# Refining a minibinder against a Flavobacterium plasmid stabilization protein

A tryptophan, with its broad two-ring side chain, marks the binding site on this target, a plasmid stabilization system protein (or one domain of it) from an unclassified Flavobacterium. It sits on a strand among other hydrophobic residues, bordered by polar loops. The binder is an 88-residue helical miniprotein.

Target sequence: MVPKEIVWSTLSEIQFKTILEFYYYRNGNANYSMKFLSEVEDLLETLSKTPFIGRLTSNKFTRVIPVKKYLIFYEIRENTIEIVAFWDNRQDSEKRKVR

Starting binder: MSEEEEELELIKEDLEKPIEAQKKLIEMLENEEDEEEVIEFIEEQGVMGSFIKQRIEEGYVENAIEIAKIVLESAEEELEEVEEELAQ

Folding the sequences together gives this model.
Amino acid sequence: MVPKEIVWSTLSEIQFKTILEFYYYRNGNANYSMKFLSEVEDLLETLSKTPFIGRLTSNKFTRVIPVKKYLIFYEIRENTIEIVAFWDNRQDSEKRKVR
Amino acid sequence: MSEEEEELELIKEDLEKPIEAQKKLIEMLENEEDEEEVIEFIEEQGVMGSFIKQRIEEGYVENAIEIAKIVLESAEEELEEVEEELAQ
């Protein structure tokens, strides 16, 4: 079986990088960001080999799979899997202070 | 309050507004409110609303509703876990 190539949409790439940057600046180091990146890379390797494991949505081509508290939305092409969104439930807490 | 409780309260606050926004978005879409008003509301949500906005602009309104509900369920589950930890 030939694994499919993973490609990121512009939107999903921005969303994922934003999450990594949030952890980097909140924690003051890259430790958690690197761990999270590794977990995402492991999931994407699984998707490249077994692309149908995510839940199929009503449009019959967008699928969703969770990683931690995040959702990855993706679409299967002939030779690629396109990551179309990387969803974070939270607002950007770096702009908000606890009172 | 411990550092862990302070962190949990921050996470709770970060979840509550997006949850409220997603509920409002679903209501607007199910009530068939004008696309222009829906897009304006989504744009107020920032980057994390862009995916659903894109679906609406492409004409996949029914899929946008489904995606918004999936996201809402995920966020409500995360909030429930946080609230359970705070209640211990």

All structures and binding outcomes here come from computation, not from measurement. Each trial makes one or more substitutions in the parent, the best design so far, and is judged against it.

## Trial 1: F51V, E66T and S74M

Binder F51, in helix 3, rests on the target's F73, V84 and A85. In helix 4, E66 forms a salt bridge with target R55 and contacts T57 and S58, while S74 touches target L71 and hydrogen-bonds to N89.

The variant's affinity is estimated to be far lower than the parent's. No reliable pose emerges, so new contacts cannot be described. Losing an aromatic ring, a charge and a hydroxyl at three interface positions may be too much, but their effects cannot be separated.

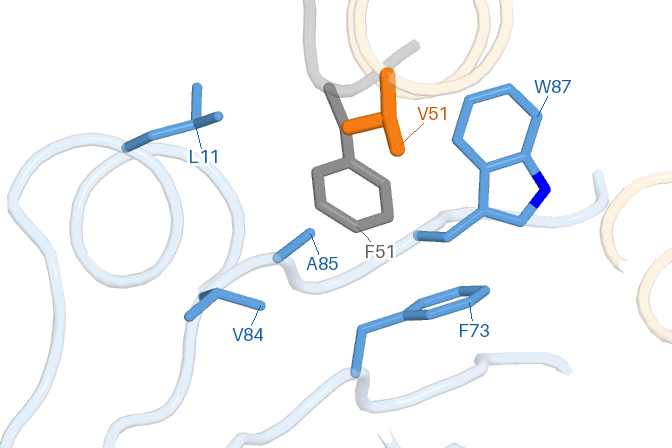
F51V near target L11, F73, V84, A85 and W87, with the old side chain gray, the new one orange and target residues blue. In every panel, a dashed line is a polar contact in that particular model; the description keeps to bonds found in a majority of the models.

## Trial 2: L15I, F51Y and E78A

Binder L15, in helix 1, lies against target N89 and R90, and F51 covers the hydrophobic strand residues. E78, in helix 4, touches target K69, hydrogen-bonds to N89 and pairs with R90.

The predicted outcome is no real change in binding, so the parent stays. I15 keeps only R90, and A78 touches only N89. Y51 retains the ring's contacts and adds target L11, while binder D14 gains salt bridges to target R26 and R90. Gains may be offsetting losses, so none of the three is shown to be harmless alone.

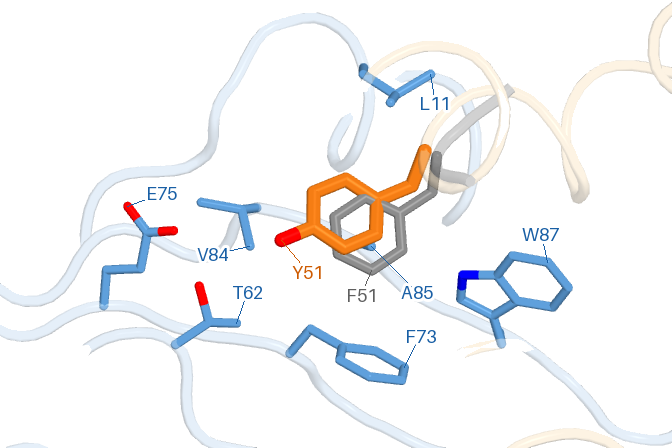
F51Y among target L11, F73, V84, A85 and W87.

## Trial 3: M48N

Binder M48, in helix 3, leans on target W87 and D88.

Modelled engagement of the target intensifies, and M48N is carried forward. N48 lies against target Q91, and binder S74 gains a backbone hydrogen bond to N89, although a few other contacts lapse. A short amide may suit the polar edge of the site better than methionine does.

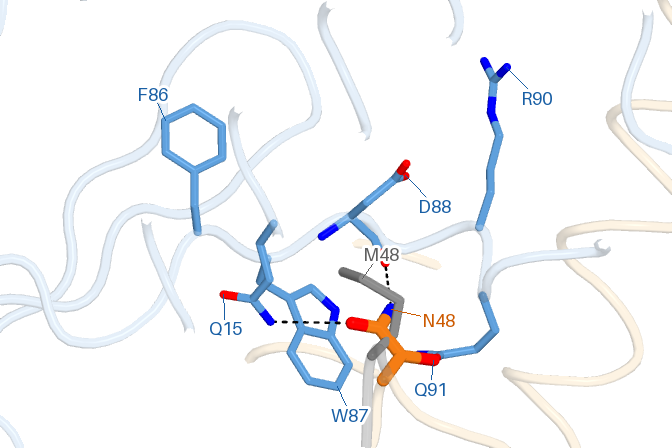
M48N beside target Q15, W87, D88 and Q91.

## Trial 4: E78S

Binder E78 reaches three target loop residues: K69, N89 and R90.

The E78S variant's estimated affinity falls far below the parent's. Serine only grazes K69 and N89, and the salt bridge to R90 disappears. Lost reach and charge are plausible causes. Alanine was tolerated here in trial 2, but in a different parent and alongside substitutions that may have compensated.

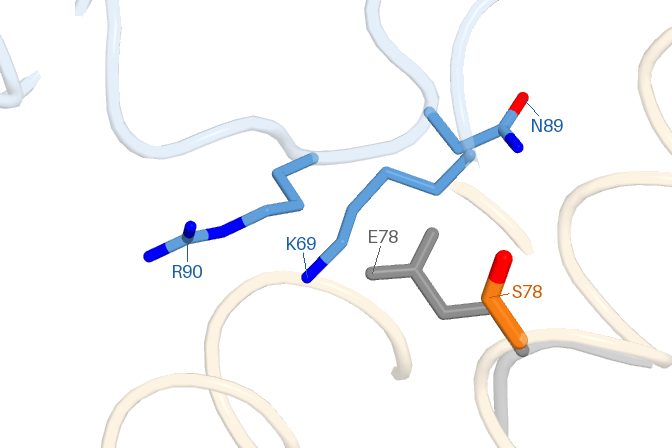
E78S with target K69, N89 and R90.

## Trial 5: E44A

Binder E44, in helix 2, has no lasting contact with the target.

The computed outcome is essentially unchanged binding, and E44A is not kept. Alanine makes no contact either, as fits a position outside the interface.

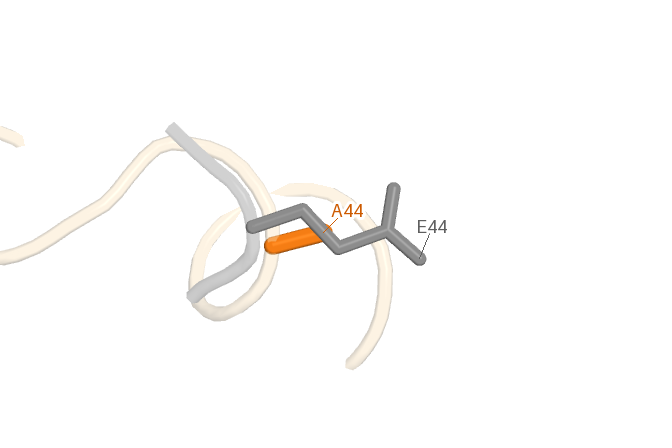
E44A, with no target residue close enough to draw.

## Trial 6: E13Q

Binder E13 lies in helix 1 and has no steady partner on the target.

Predicted engagement stays about the same, so the parent stands. Glutamine also finds no partner. Neighboring D14 trades a hydrogen bond to target S93 for a backbone bond to Q91, and the charge at position 13 seems to matter little.

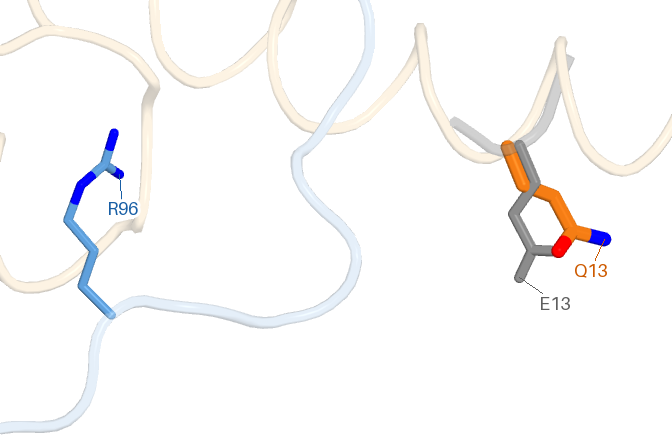
E13Q near target R96.

## Trial 7: P18I

Binder P18, in helix 1, only brushes target N89 and Q91.

The P18I variant's affinity is estimated to be lower than the parent's. Isoleucine reaches target R90, but binder L15 loses its contact with N89, and S74 loses its backbone bond to the same residue. The bulkier side chain may disturb how that loop sits against the binder.

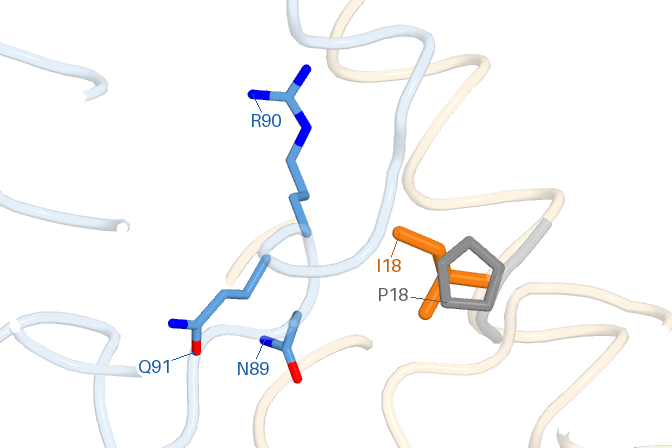
P18I beside target N89, R90 and Q91.

## Trial 8: D14L

Binder D14, in helix 1, hydrogen-bonds to target S93 and forms a salt bridge with R96.

The modelled outcome is little change in binding, and D14 stays. Leucine gives up both interactions and merely skims target N89, R90, D92, K95 and R96. Those bonds apparently add little, perhaps because water competes well for exposed polar groups.

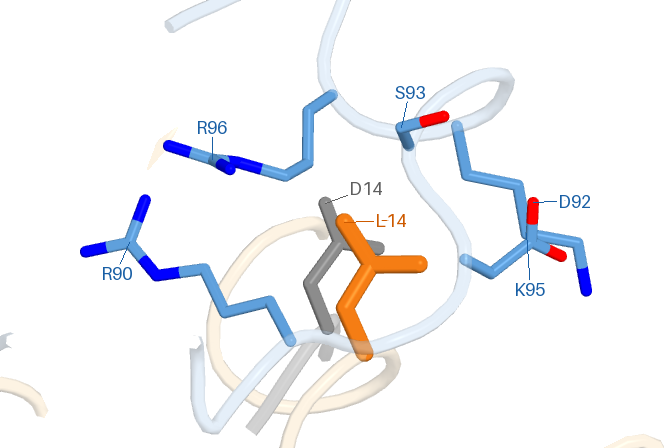
D14L near target R90, D92, S93, K95 and R96.

## Trial 9: E78D

Binder E78 touches target K69, hydrogen-bonds to N89 and pairs with R90. Aspartate has the same charge and one fewer methylene.

Predicted engagement wanes, though less than with serine. D78 keeps the K69 contact and the R90 salt bridge but misses the hydrogen bond to N89. In this parent, charge seems to supply part of what is needed and glutamate's length the rest.

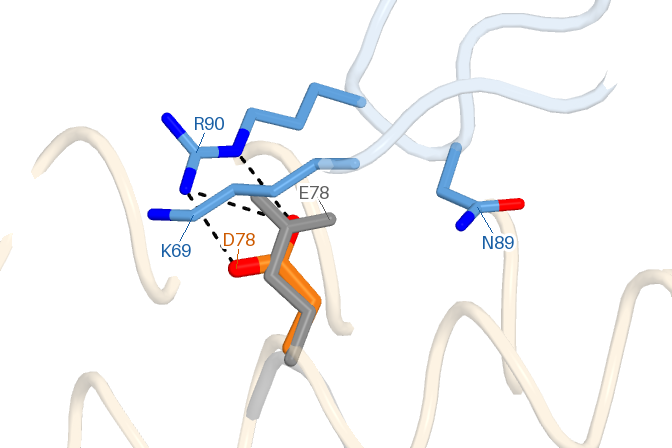
E78D with target K69, N89 and R90.

## Trial 10: V71I

Binder V71, in helix 4, sits against the target's aromatic pair, F73 and W87.

The V71I variant's estimated affinity exceeds the parent's, and it becomes the new parent. Isoleucine touches the same two rings. Binder F51 now also meets target L11 and W87, and N48 meets W87, while D14 lets go of S93 and R96. The extra methylene probably fills out the hydrophobic center and helps its neighbors settle.

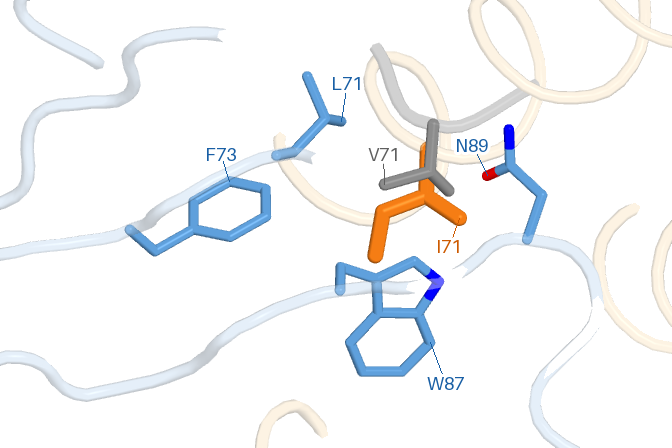
V71I among target L71, F73, W87 and N89.

## Trial 11: N63F

Binder N63, in helix 4, hydrogen-bonds to target T57, S58 and N59.

The predicted outcome is a large loss of binding. Phenylalanine rests on target N59 and T62 but cannot replace those bonds, and binder R55 also loses its hydrogen bond to T62. This polar loop appears to need a compact partner that can donate and accept hydrogen bonds.

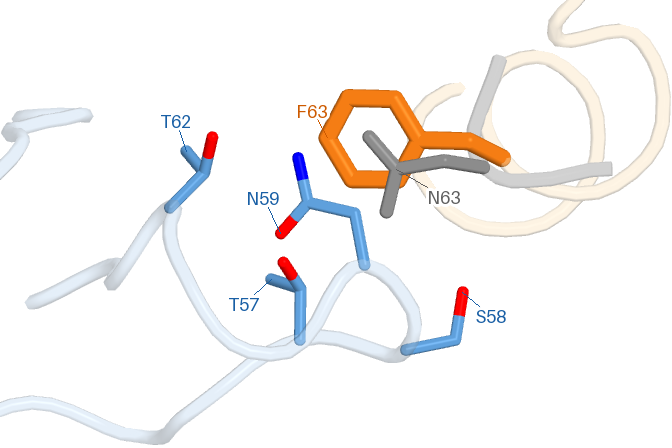
N63F against target T57, S58, N59 and T62.

## Trial 12: N48T, S50T and I67F

In the current parent, binder N48 hydrogen-bonds to target Q15 and Q91 and touches W87. Its helix 3 neighbor S50 grazes target L11, and I67, in helix 4, rests on target F73.

Modelled engagement wanes sharply. T48 has no steady contact, and T50 still only grazes L11. F67 spreads onto target T57 and T62 as well as F73, and hydrogen bonds from binder N63 and R55 to those two threonines vanish. Either the missing amide or crowding by the ring could be responsible.

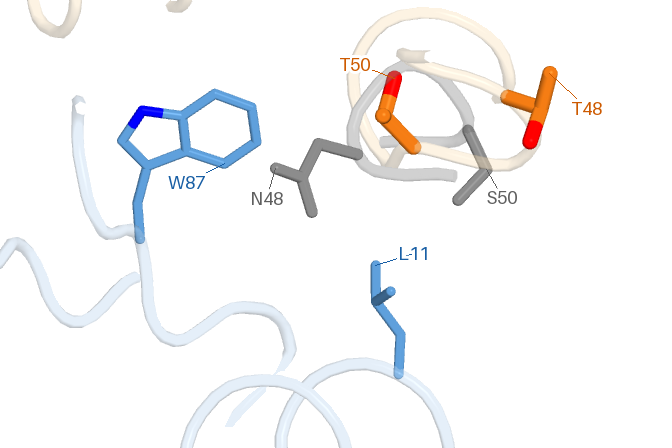
N48T and S50T near target L11 and W87, with the old binder laid onto the new pose.

## Trial 13: P18N, N63F and I71V

Binder P18 lightly touches target N89, N63 bonds to the T57–N59 loop, and I71 contacts target F73 and W87.

The variant's affinity is estimated to be far below the parent's. N18 gains a hydrogen bond to the backbone of N89, and V71 still touches both rings, but F63 again replaces hydrogen bonds with simple packing. N63F alone caused a large predicted loss, and I71V undoes an earlier gain, so the effect of P18N remains unknown.

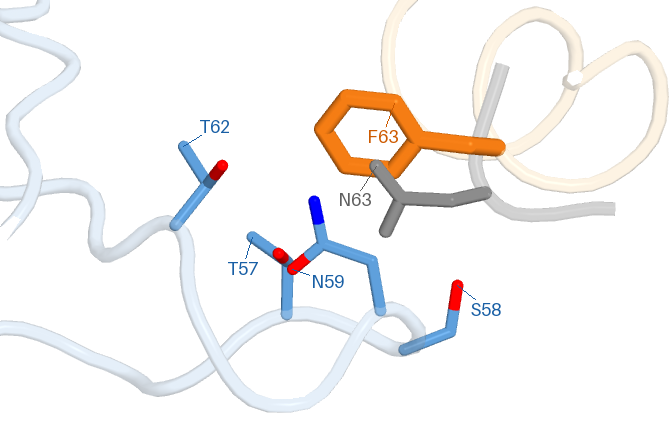
N63F beside target T57, S58, N59 and T62.

## Trial 14: L15A

Binder L15 nestles against target N89 and R90.

The computed outcome is a steep loss of binding. Alanine holds neither residue. Binder I11 also loses target R90, and F51 loses target L11 and W87. Leucine may brace this loop in a way that supports packing across the site.

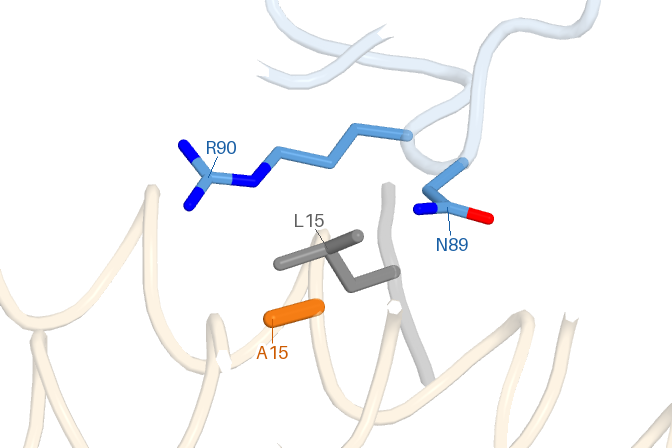
L15A with target N89 and R90.

## Trial 15: I11D

Binder I11, in helix 1, lies along target R90.

Predicted engagement persists largely unchanged, and I11D is not kept. Aspartate forms a salt bridge with R90, and binder P18 gains contact with that residue too. Arginine offers both a hydrocarbon stem and a charged tip, so this may be an even trade between them.

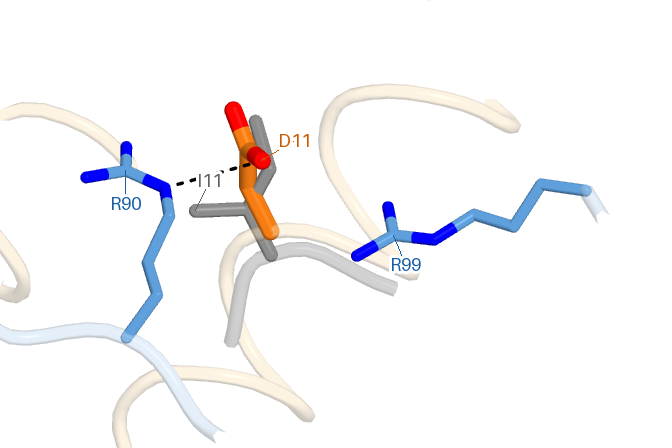
I11D near target R90 and R99.

## Trial 16: L15F

Here binder L15, the neighbor of target N89 and R90, is exchanged for an aromatic residue.

The L15F variant's estimated affinity is much lower than the parent's. Phenylalanine touches the same two residues, and the only contact lost is between binder F51 and target L11, which hardly explains so large a drop. With alanine also faring poorly and isoleucine tolerated in combination, the position seems to favor a medium-sized aliphatic side chain.

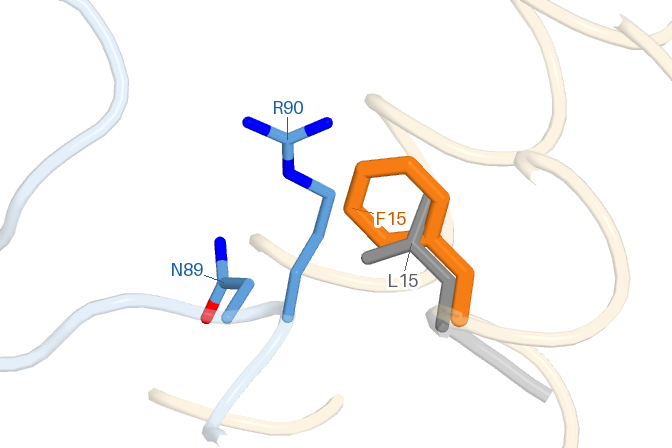
L15F against target N89 and R90.

## Trial 17: E7F, I11D and E43D

In helix 1, binder E7 forms a salt bridge with target R26, and I11 lies along R90. E43, in helix 2, has no steady target contact.

The predicted outcome is a gain in binding, and all three substitutions are kept. F7 rests on R26, D11 forms salt bridges with both R26 and R90, and D43 stays clear of the target. Since I11D alone changed little, the gain may come from F7 packing on R26 while D11 takes over its charge pairing. No variant isolates E7F or E43D, so this remains an inference.

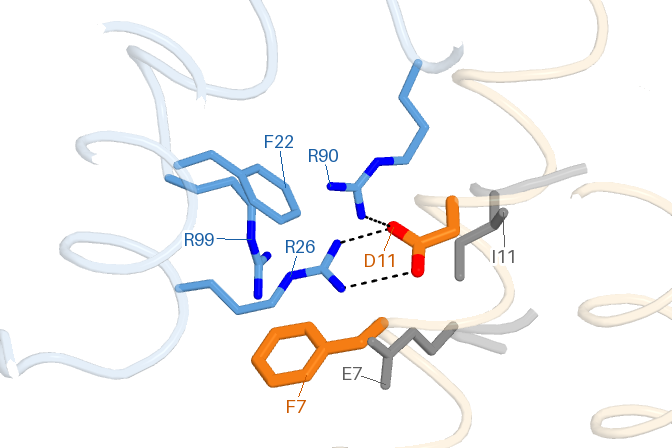
I11D and E7F with target F22, R26, R90 and R99.

## What the target wants from a binder

The best design is that of trial 17, carrying E7F, I11D, E43D, M48N and V71I. It is predicted to bind far better than the starting design, and its interface is modelled with confidence.

Final binder: MSEEEEFLELDKEDLEKPIEAQKKLIEMLENEEDEEEVIEFIDEQGVNGSFIKQRIEEGYVENAIEIAKIILESAEEELEEVEEELAQ

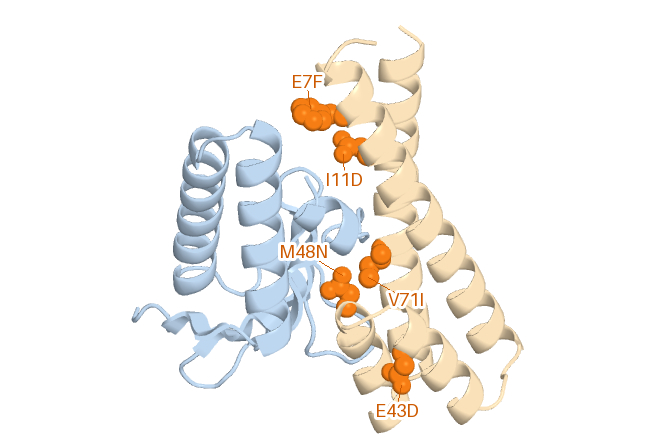
The whole final complex, with the target pale blue, the binder pale orange and side chains that differ from the start as orange spheres.

The predictions favor a closely fitted hydrophobic center over target F73 and W87. The binder supplies an aromatic ring at position 51 and isoleucines at 67 and 71, with isoleucine preferred over valine at 71.

Around that center, they favor polar side chains of suitable length. Binder N48 bonds to target Q15 and Q91, N63 to the T57–N59 loop, and E78 to N89. Binder R55, E66 and S74 add further polar contacts, though none was tested alone. In helix 1, leucine at 15 suits target N89 and R90, and F7 with D11 is favored as part of a combination facing target R26 and R90.

The predictions argue against shrinking or enlarging binder L15, placing isoleucine at 18 or phenylalanine at 63, and shortening E78 on its own. The substitutions tried at binder positions 13, 14 and 44 make little predicted difference.